Student: The site on our target, ribosome maturation factor RimM, is mostly nonpolar side chains spread over strands and loops. How does a binder cover such a surface while satisfying the polar backbone groups it hides from water?

The target sequence is: MTDSPEETTVRVAVGRITRAHGVHGEVGVQVRTDDPDRRFAAGAVLTTDTGVTLTVQRTRWHSGRLLVRFAGIDDRTTAEDLRGRVLFAEVDERVRPEDPEEYYDYQLIGMRVETVTGQEIGVVREVLHLPGQDVLAIERSADGDAFVPFVAALVPEVDVDQRRLRIDPPPGLLEL

The starting 63-residue minibinder is: RSEAELLYRFAVRIARLLPFYDRIVDVEVVPLPGGYIFRFSYYERDGRLIKVPYFATEEEVRR

Backbone model:
Amino acid sequence: MTDSPEETTVRVAVGRITRAHGVHGEVGVQVRTDDPDRRFAAGAVLTTDTGVTLTVQRTRWHSGRLLVRFAGIDDRTTAEDLRGRVLFAEVDERVRPEDPEEYYDYQLIGMRVETVTGQEIGVVREVLHLPGQDVLAIERSADGDAFVPFVAALVPEVDVDQRRLRIDPPPGLLEL
Amino acid sequence: RSEAELLYRFAVRIARLLPFYDRIVDVEVVPLPGGYIFRFSYYERDGRLIKVPYFATEEEVRR
């Protein structure tokens, strides 16, 4: 009937470790989540793409970069060994952002995409996180991916319950 | 200053913040009603060319 007891958590990429900062074990993190204050809060438990578990000890912002100190990572040499790893969090897919106009990546990935006139475009494959806006990568059945900035002017409707997005692309956007 | 200069300055400012900045090989600007699409081209590590749009209003470009 229903699937097996559905795992209500999903593994979600939340950042990528860049380089060590300073000499006390901090690393830079390129943020890949809409909710960095929650995902990188002290005590948060993250898993790397290599399966290693890291616990956030402290987090601070520096010059627009997120700096994170993980428990047990106390010096620059050890911190630098983490460079390049992708960090994942386990999130309950029933939890929504506090701001009702925000969406987690896992809520968006897999949504069907139509134009405001009802033309079927494809399915969201990925959400790209850029400074100041996200971009939806939409897999199309007959064509290469379409990329649509996730802004109100171009995505007027998001229906999480129906798993549907409607886009209002200006002339030329989808023809890129 | 000129629109072209504003667009260039904005494109450079945004590009420097992008996660693939080191691999950007081109930027195109597509004017649209109310703004612009800045399309950044870069190579993925597997050699594929990816084109990523960034939407900015006229106001954002002038800021």
């Amino acid at each position: 009937m229903t699937d097996s007891p559905e795992e209500t958590t999903v593994r979600v990429a939340v950042g990528r470790i860049t380089r060590a900062h300073g000499v006390h074990g901090e690393v830079g993190v390129q943020v890949r989540t809409d909710d960095p204050d929650r995902r990188f809060a002290a005590g948060a438990v993250l898993t790397t793409d290599t399966g290693v578990t890291l616990t956030v000890q402290r987090t601070r912002w520096h010059s627009g970069r997120l700096l994170v100190r993980f428990a047990g990572i106390d010096d620059r040499t050890t911190a630098e060994d983490l460079r390049g790893r992708v960090l994942f969090a386990e999130v309950d897919e029933r939890v929504r952002p506090e701001d009702p106009e925000e969406y987690y990546d896992y809520q968006l990935i897999g949504m069907r995409v139509e134009t405001v006139t009802g033309q079927e475009i494809g399915v969201v494959r990925e959400v790209l996180h850029l400074p100041g806006q996200d971009v939806l990568a939409i897999e199309r059945s007959a064509d290469g991916d379409a990329f649509v900035p996730f802004v109100a002017a171009l995505v007027p409707e998001v229906d999480v319950d129906q798993r549907r997005l409607r886009i209002d692309p200006p002339p030329g956007l989808l023809e890129l | 200053r000129s629109e072209a200069e504003l667009l260039y300055r904005f494109a450079v400012r945004i590009a420097r913040l992008l996660p693939f900045y080191d691999r950007i090989v081109d930027v195109e600007v597509v004017p649209l009603p109310g703004g612009y699409i800045f399309r950044f081209s870069y190579y993925e590590r597997d050699g594929r060319l990816i084109k990523v749009p960034y939407f900015a209003t006229e106001e954002e470009v002038r800021r």

Tutor: It lays its third strand across the site, with support from its other strands, a helix and a loop. Residues numbered above 100 here are RimM's, and the rest are the binder's. Every structure and outcome we discuss is predicted by computation, not measured.

Student: Taking that as the working design, what about phenylalanine in place of Pro53 with glycine in place of Phe55?

Tutor: Pro53 rests on RimM's Val135, Phe147 and Pro149, while Phe55, also in the third strand, meets Pro149, Val151 and Leu154 and hydrogen-bonds through its backbone to Gln133. The candidate ranks lower, with no reliable placement. Either change could be disrupting the strand's fit.

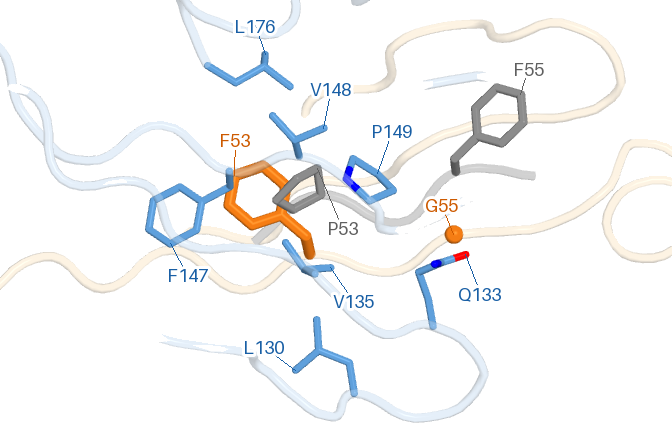
Phenylalanine replaces Pro53 and glycine replaces Phe55 near RimM's Phe147 and Pro149, with old side chains gray, new ones orange and target residues blue. In every panel, a dashed line is a polar contact in that particular model; the description keeps to bonds found in a majority of the models.

Student: And phenylalanine in place of Leu17?

Tutor: Leu17, in the first helix, touches the target's Pro131. The ranking is about the same, so leucine stays. The ring meets that same proline, apparently adding little.

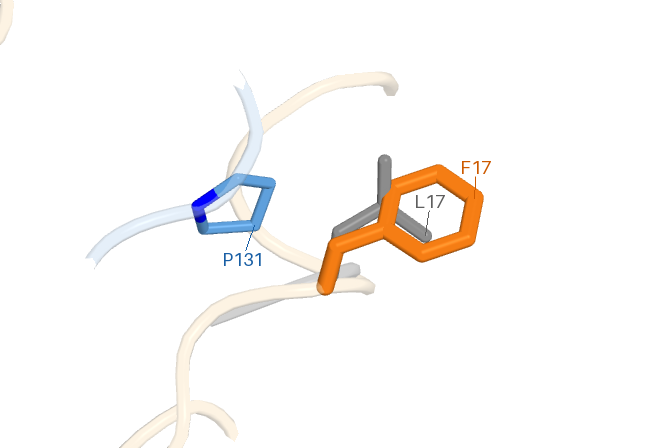
Phenylalanine replaces Leu17 beside RimM's Pro131, with the old binder overlaid on the new pose.

Student: What about tyrosine in place of Pro53?

Tutor: This alters only the residue lying on Val135, Phe147 and Pro149. It is predicted to diminish binding, and no dependable arrangement emerges. Proline's compact ring probably fits where a large aromatic cannot.

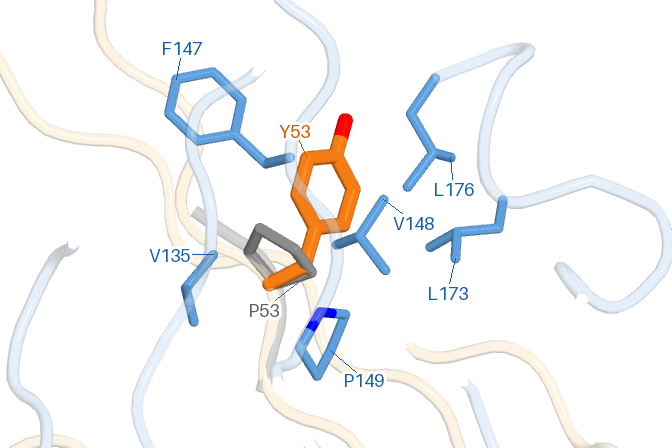
Tyrosine replaces Pro53, overlaid on the earlier pose near RimM's Val135, Phe147 and Pro149.

Student: Tyrosine in place of Phe55?

Tutor: Phe55 covers the target's Pro149, Val151 and Leu154. This candidate scores above the start and becomes the working design. Tyrosine keeps the backbone bond to Gln133 and touches Pro149, Val151 and Ala153. Its hydroxyl may suit a partly exposed spot.

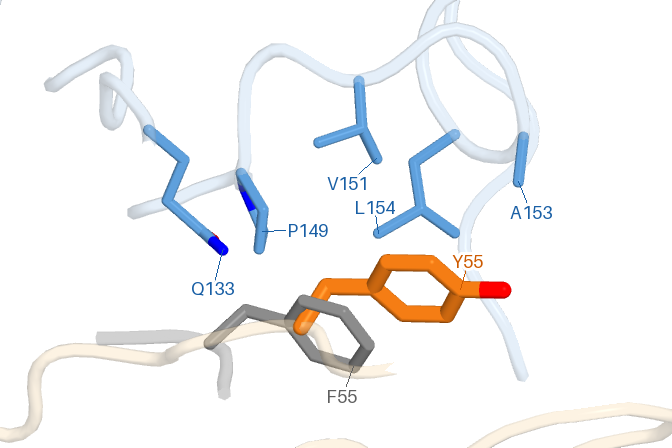
Tyrosine replaces Phe55 near RimM's Pro149, Val151 and Ala153.

Student: How about tyrosine in place of Leu18, with threonine in place of Ile50?

Tutor: Leu18, in a loop, leans on RimM's Leu130, and third-strand Ile50 grazes Phe147. The pair ranks about level and is not kept. Tyr18 adds Pro131, Thr50 makes no lasting contact, and Tyr54 meets Gly132 but loses its hydrogen bond to Pro131. Gains and losses may cancel.

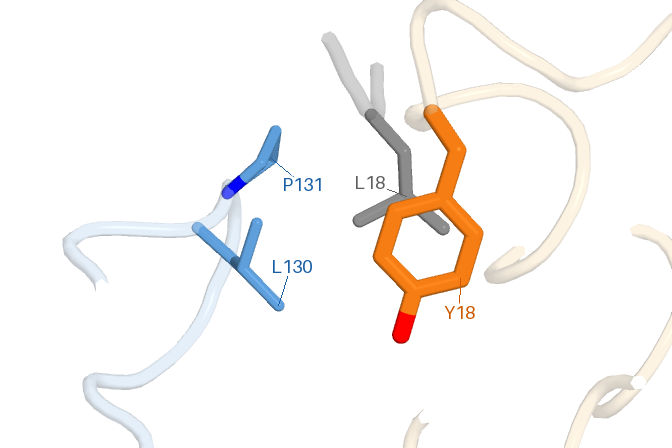
Tyrosine replaces Leu18 beside RimM's Leu130 and Pro131.

Student: What does tryptophan in place of Leu32 do?

Tutor: Leu32, on the first strand, sits against the target's Pro170. The candidate scores below the working design. Yet tryptophan adds Leu154, Asp168 and Pro169, and Arg39 bonds to Glu175's backbone. The contacts don't explain the drop, though the bulky ring may fit awkwardly.

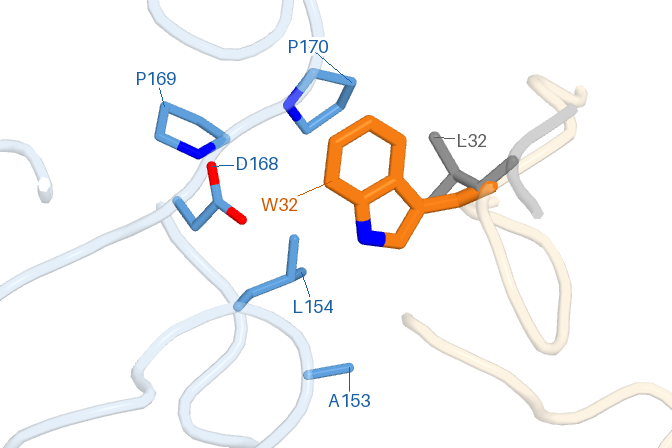
Tryptophan replaces Leu32 near RimM's Leu154, Asp168, Pro169 and Pro170.

Student: And isoleucine in place of Tyr55?

Tutor: Tyr55 lies over Pro149, Val151 and Ala153, its backbone bonded to Gln133. The change is predicted to diminish binding sharply, leaving the binder's placement uncertain. Losing the hydroxyl while altering the shape may be responsible.

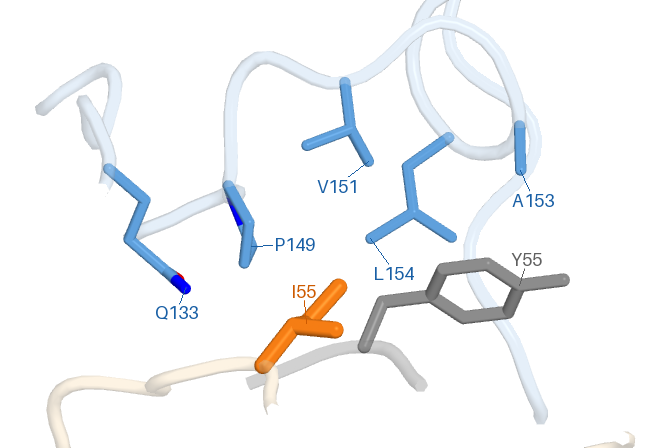
Isoleucine replaces Tyr55 near RimM's Gln133, Pro149 and Val151.

Student: Leucine in place of Val30?

Tutor: Val30, on the first strand, has no consistent contact with RimM. This candidate ranks far higher and becomes the working design. Leucine reaches Leu173 in a target helix, and Arg39 gains a hydrogen bond to that residue's backbone. The extra carbon probably closes a gap between nonpolar surfaces.

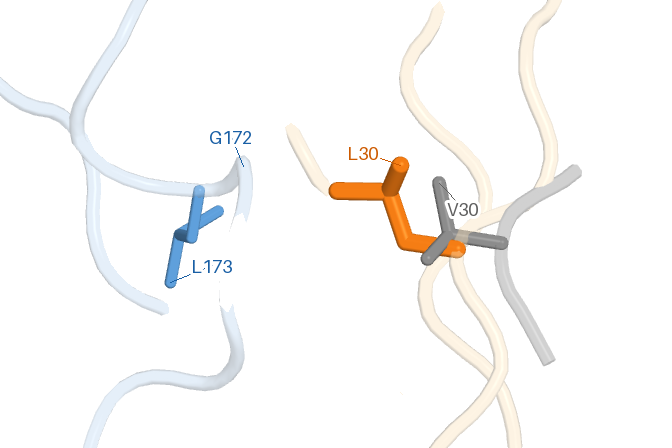
Leucine replaces Val30 beside RimM's Gly172 and Leu173.

Student: What about phenylalanine in place of Leu32?

Tutor: Leu32 still rests on Pro170. Phenylalanine ranks lower, although it touches Ala153 and Leu154 as well. As with tryptophan, the likely lesson is that an aromatic can reach more residues here while fitting less comfortably.

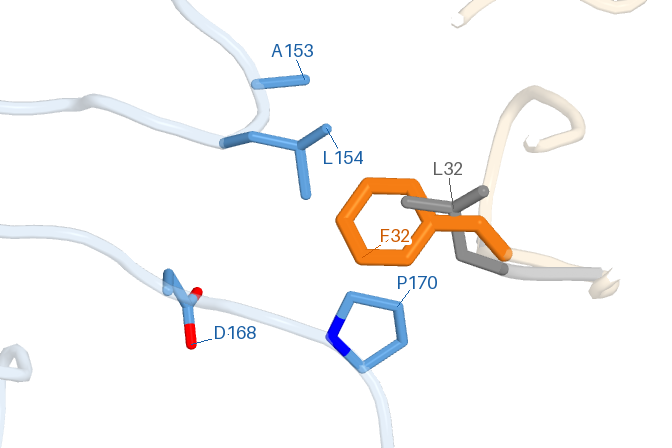
Phenylalanine replaces Leu32 near RimM's Ala153, Leu154 and Pro170.

Student: Tryptophan in place of Leu18?

Tutor: That loop leucine contacts the target's Leu130. The change is predicted to diminish binding. Tryptophan leaves Leu130 for Pro131 and bonds to its backbone, while Tyr54 loses its own bond there and Pro53 loses Leu173. The large ring may be nudging the third strand aside.

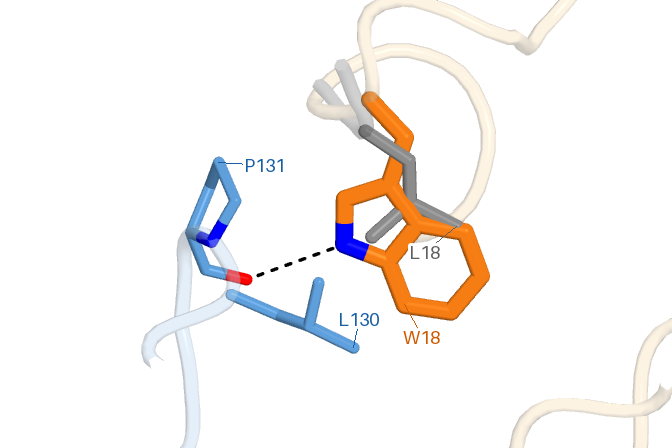
Tryptophan replaces Leu18 beside RimM's Leu130 and Pro131.

Student: How does threonine in place of Ile37 fare?

Tutor: Ile37, on the second strand, nestles among RimM's Leu154, Pro170 and Leu173. The candidate scores far below the working design. Threonine only brushes Pro149, Leu154 and Leu173, so it probably underfills the space and puts a hydroxyl in oily surroundings.

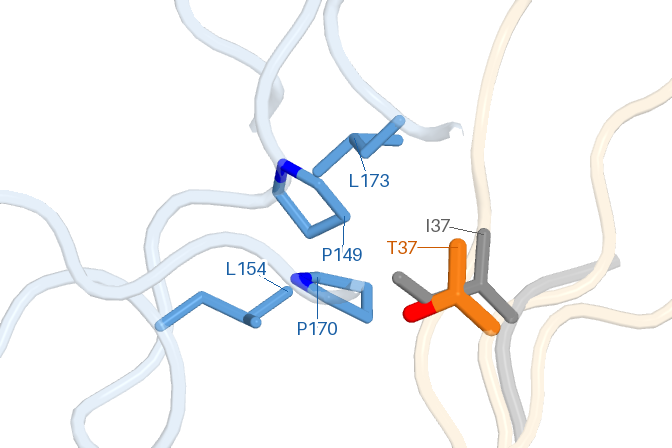
Threonine replaces Ile37 among RimM's Leu154, Pro170 and Leu173.

Student: And alanine in place of Val52?

Tutor: Val52, on the third strand, lightly touches Leu128, Leu130 and Val135. Alanine ranks lower. It holds no regular contact, and Pro53 loses Leu173, though Leu32 picks up Leu154. Even light nonpolar cover seems useful here.

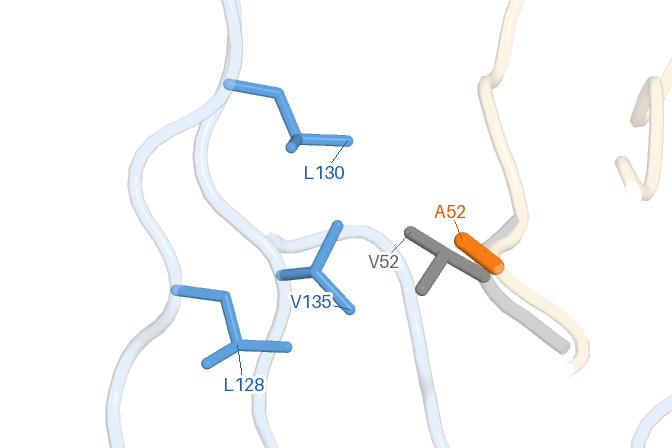
Alanine replaces Val52 near RimM's Leu128, Leu130 and Val135.

Student: Methionine in place of Leu18?

Tutor: Leucine's partner is again Leu130. Predicted binding is essentially unchanged, so leucine stays. Methionine touches both Leu130 and Pro131, but Tyr54 loses its hydrogen bond to Pro131, perhaps offsetting the gain.

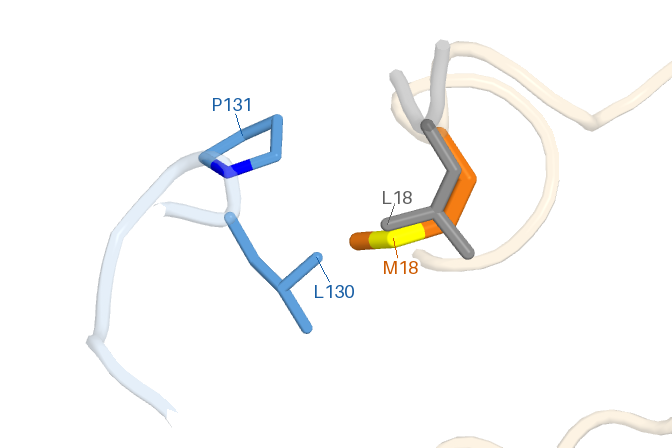
Methionine replaces Leu18 beside RimM's Leu130 and Pro131.

Student: What about valine in place of Leu32 together with methionine in place of Pro53?

Tutor: Leu32 meets Pro170, and Pro53 now sits against Val135, Phe147, Pro149 and Leu173. The candidate ranks far lower and cannot be placed with confidence. The earlier tyrosine at 53 makes losing proline a plausible cause, but these two changes cannot be separated.

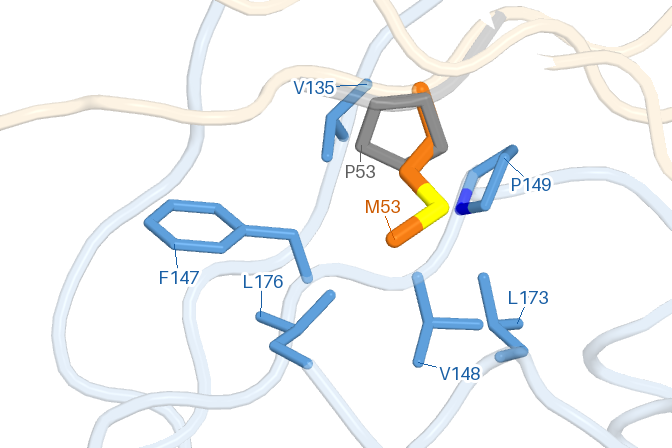
Methionine replaces Pro53, overlaid on the earlier pose near RimM's Val135, Phe147 and Pro149.

Student: Threonine in place of Tyr55?

Tutor: The tyrosine covers Pro149, Val151 and Ala153. Threonine scores about level and is not carried forward. It keeps Pro149 and the backbone bond to Gln133 and adds another hydrogen bond to Gln133, while Leu30 gains Gly172. That polar contact may compensate for the missing ring.

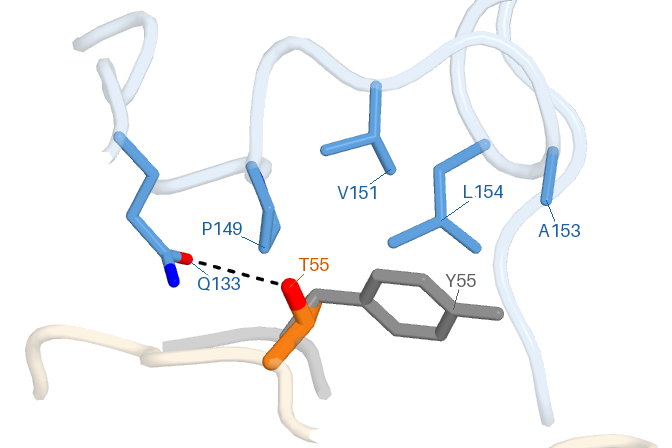
Threonine replaces Tyr55 near RimM's Gln133 and Pro149.

Student: And glutamate in place of Tyr55?

Tutor: The comparison is the same tyrosine, on Pro149, Val151 and Ala153. Glutamate is predicted to diminish binding. It retains the Gln133 backbone bond, Pro149 and Val151, but a charge is probably costly beside those nonpolar side chains.

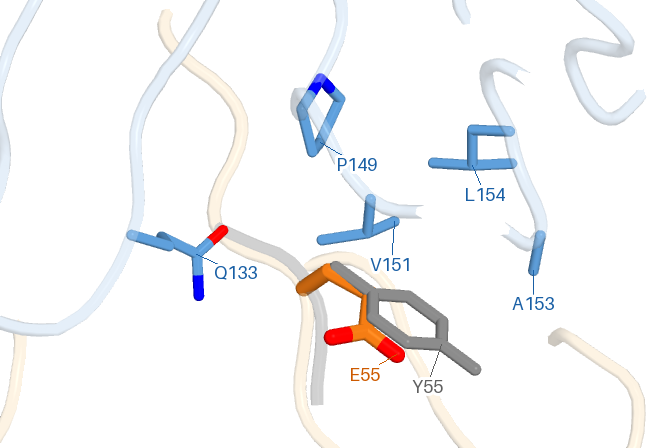
Glutamate replaces Tyr55 near RimM's Gln133, Pro149 and Val151.

Student: How about valine in place of Arg39 with isoleucine in place of Val52?

Tutor: Second-strand Arg39 hydrogen-bonds to the backbone of Gly172 and Leu173, and Val52 skims Leu128, Leu130 and Val135. Together the changes are predicted to boost binding, and both enter the working design. Val39 meets Leu176 and Ile52 meets Phe147. Nonpolar packing may outweigh the lost bonds, though neither change can be credited alone.

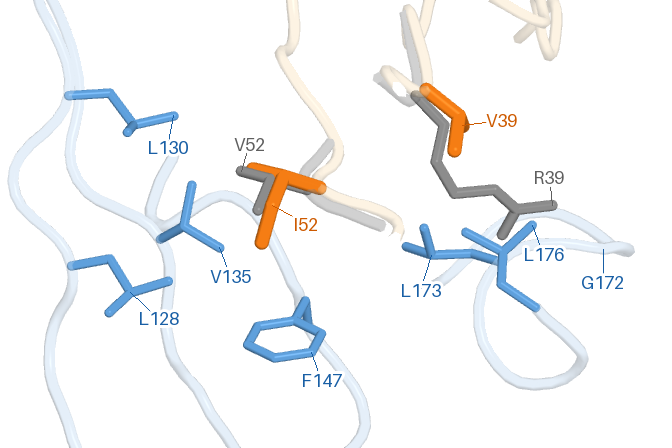
Valine replaces Arg39 and isoleucine replaces Val52 near RimM's Phe147, Leu173 and Leu176.

Student: Proline in place of Tyr54?

Tutor: Tyr54, on the third strand, lies against Gln133 and bonds to Pro131's backbone. This candidate scores far below the working design, with no trustworthy pose. Proline removes both the aromatic side chain and the backbone NH, and may distort the strand.

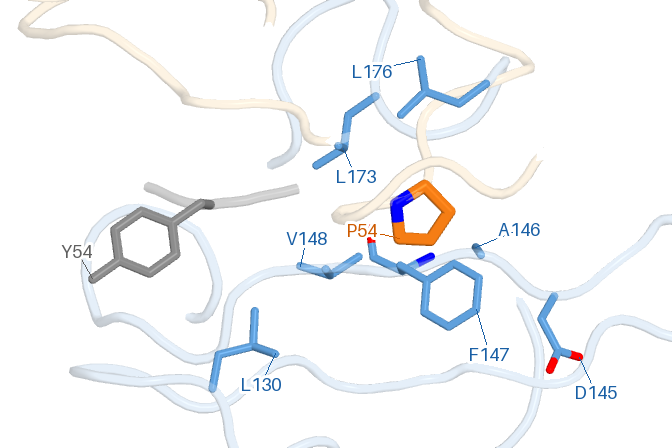
Proline replaces Tyr54, overlaid on the earlier pose with RimM's Leu130, Phe147 and Val148.

Student: And glutamate in place of Tyr54?

Tutor: The same contacts with Gln133 and Pro131 are at stake. Glutamate ranks lower. It still touches Gln133, and the binder's Pro19 gains Leu130, but the bond to Pro131 is gone. A likely reason is that a carboxylate cannot donate a hydrogen bond as tyrosine's hydroxyl can.

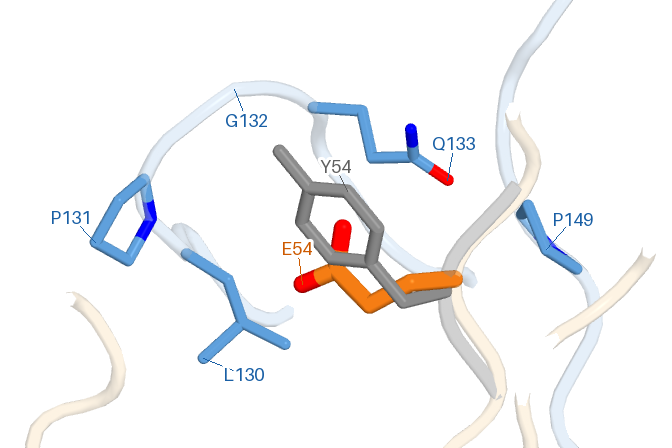
Glutamate replaces Tyr54 near RimM's Pro131 and Gln133.

Student: Which design comes out best overall?

Tutor: The one carrying Leu30, Val39, Ile52 and Tyr55. It ranks far higher than the start, and its interface is confidently predicted.

Its sequence is: RSEAELLYRFAVRIARLLPFYDRIVDVEVLPLPGGYIFVFSYYERDGRLIKIPYYATEEEVRR

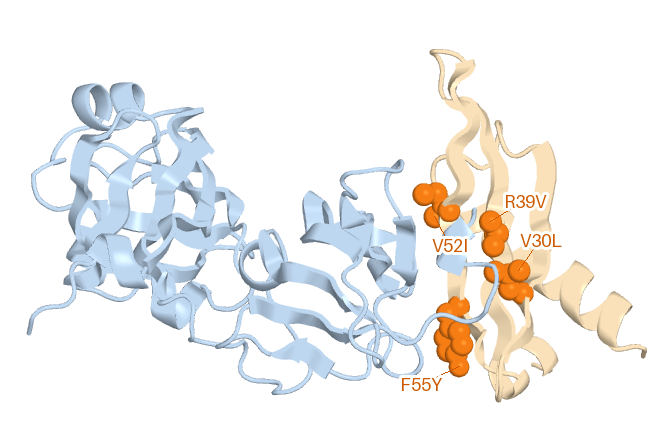
The final complex shows RimM in pale blue and the binder in pale orange, with side chains that differ from the start as orange spheres.

Student: So what does this target want from a binder?

Tutor: The predictions favor a closely fitted third strand, with compact Pro53 against RimM's Val135, Phe147 and Pro149, and Tyr54 bonded to Pro131's backbone. Position 55 does best with an uncharged, hydroxyl-bearing side chain, either tyrosine or threonine.

Around that strand, they favor aliphatic side chains long enough to reach the target: Leu30 on Leu173, Ile37 among Leu154, Pro170 and Leu173, and, as a pair, Val39 on Leu176 and Ile52 on Phe147. Positions 17 and 18 tolerate some variation without gain.

They disfavor aromatics at 32, tryptophan at 18, threonine at 37, alanine at 52, bulky replacements for Pro53, proline at 54, isoleucine at 55, and glutamate at 54 or 55. How well a side chain fits appears to matter more than how many residues it touches.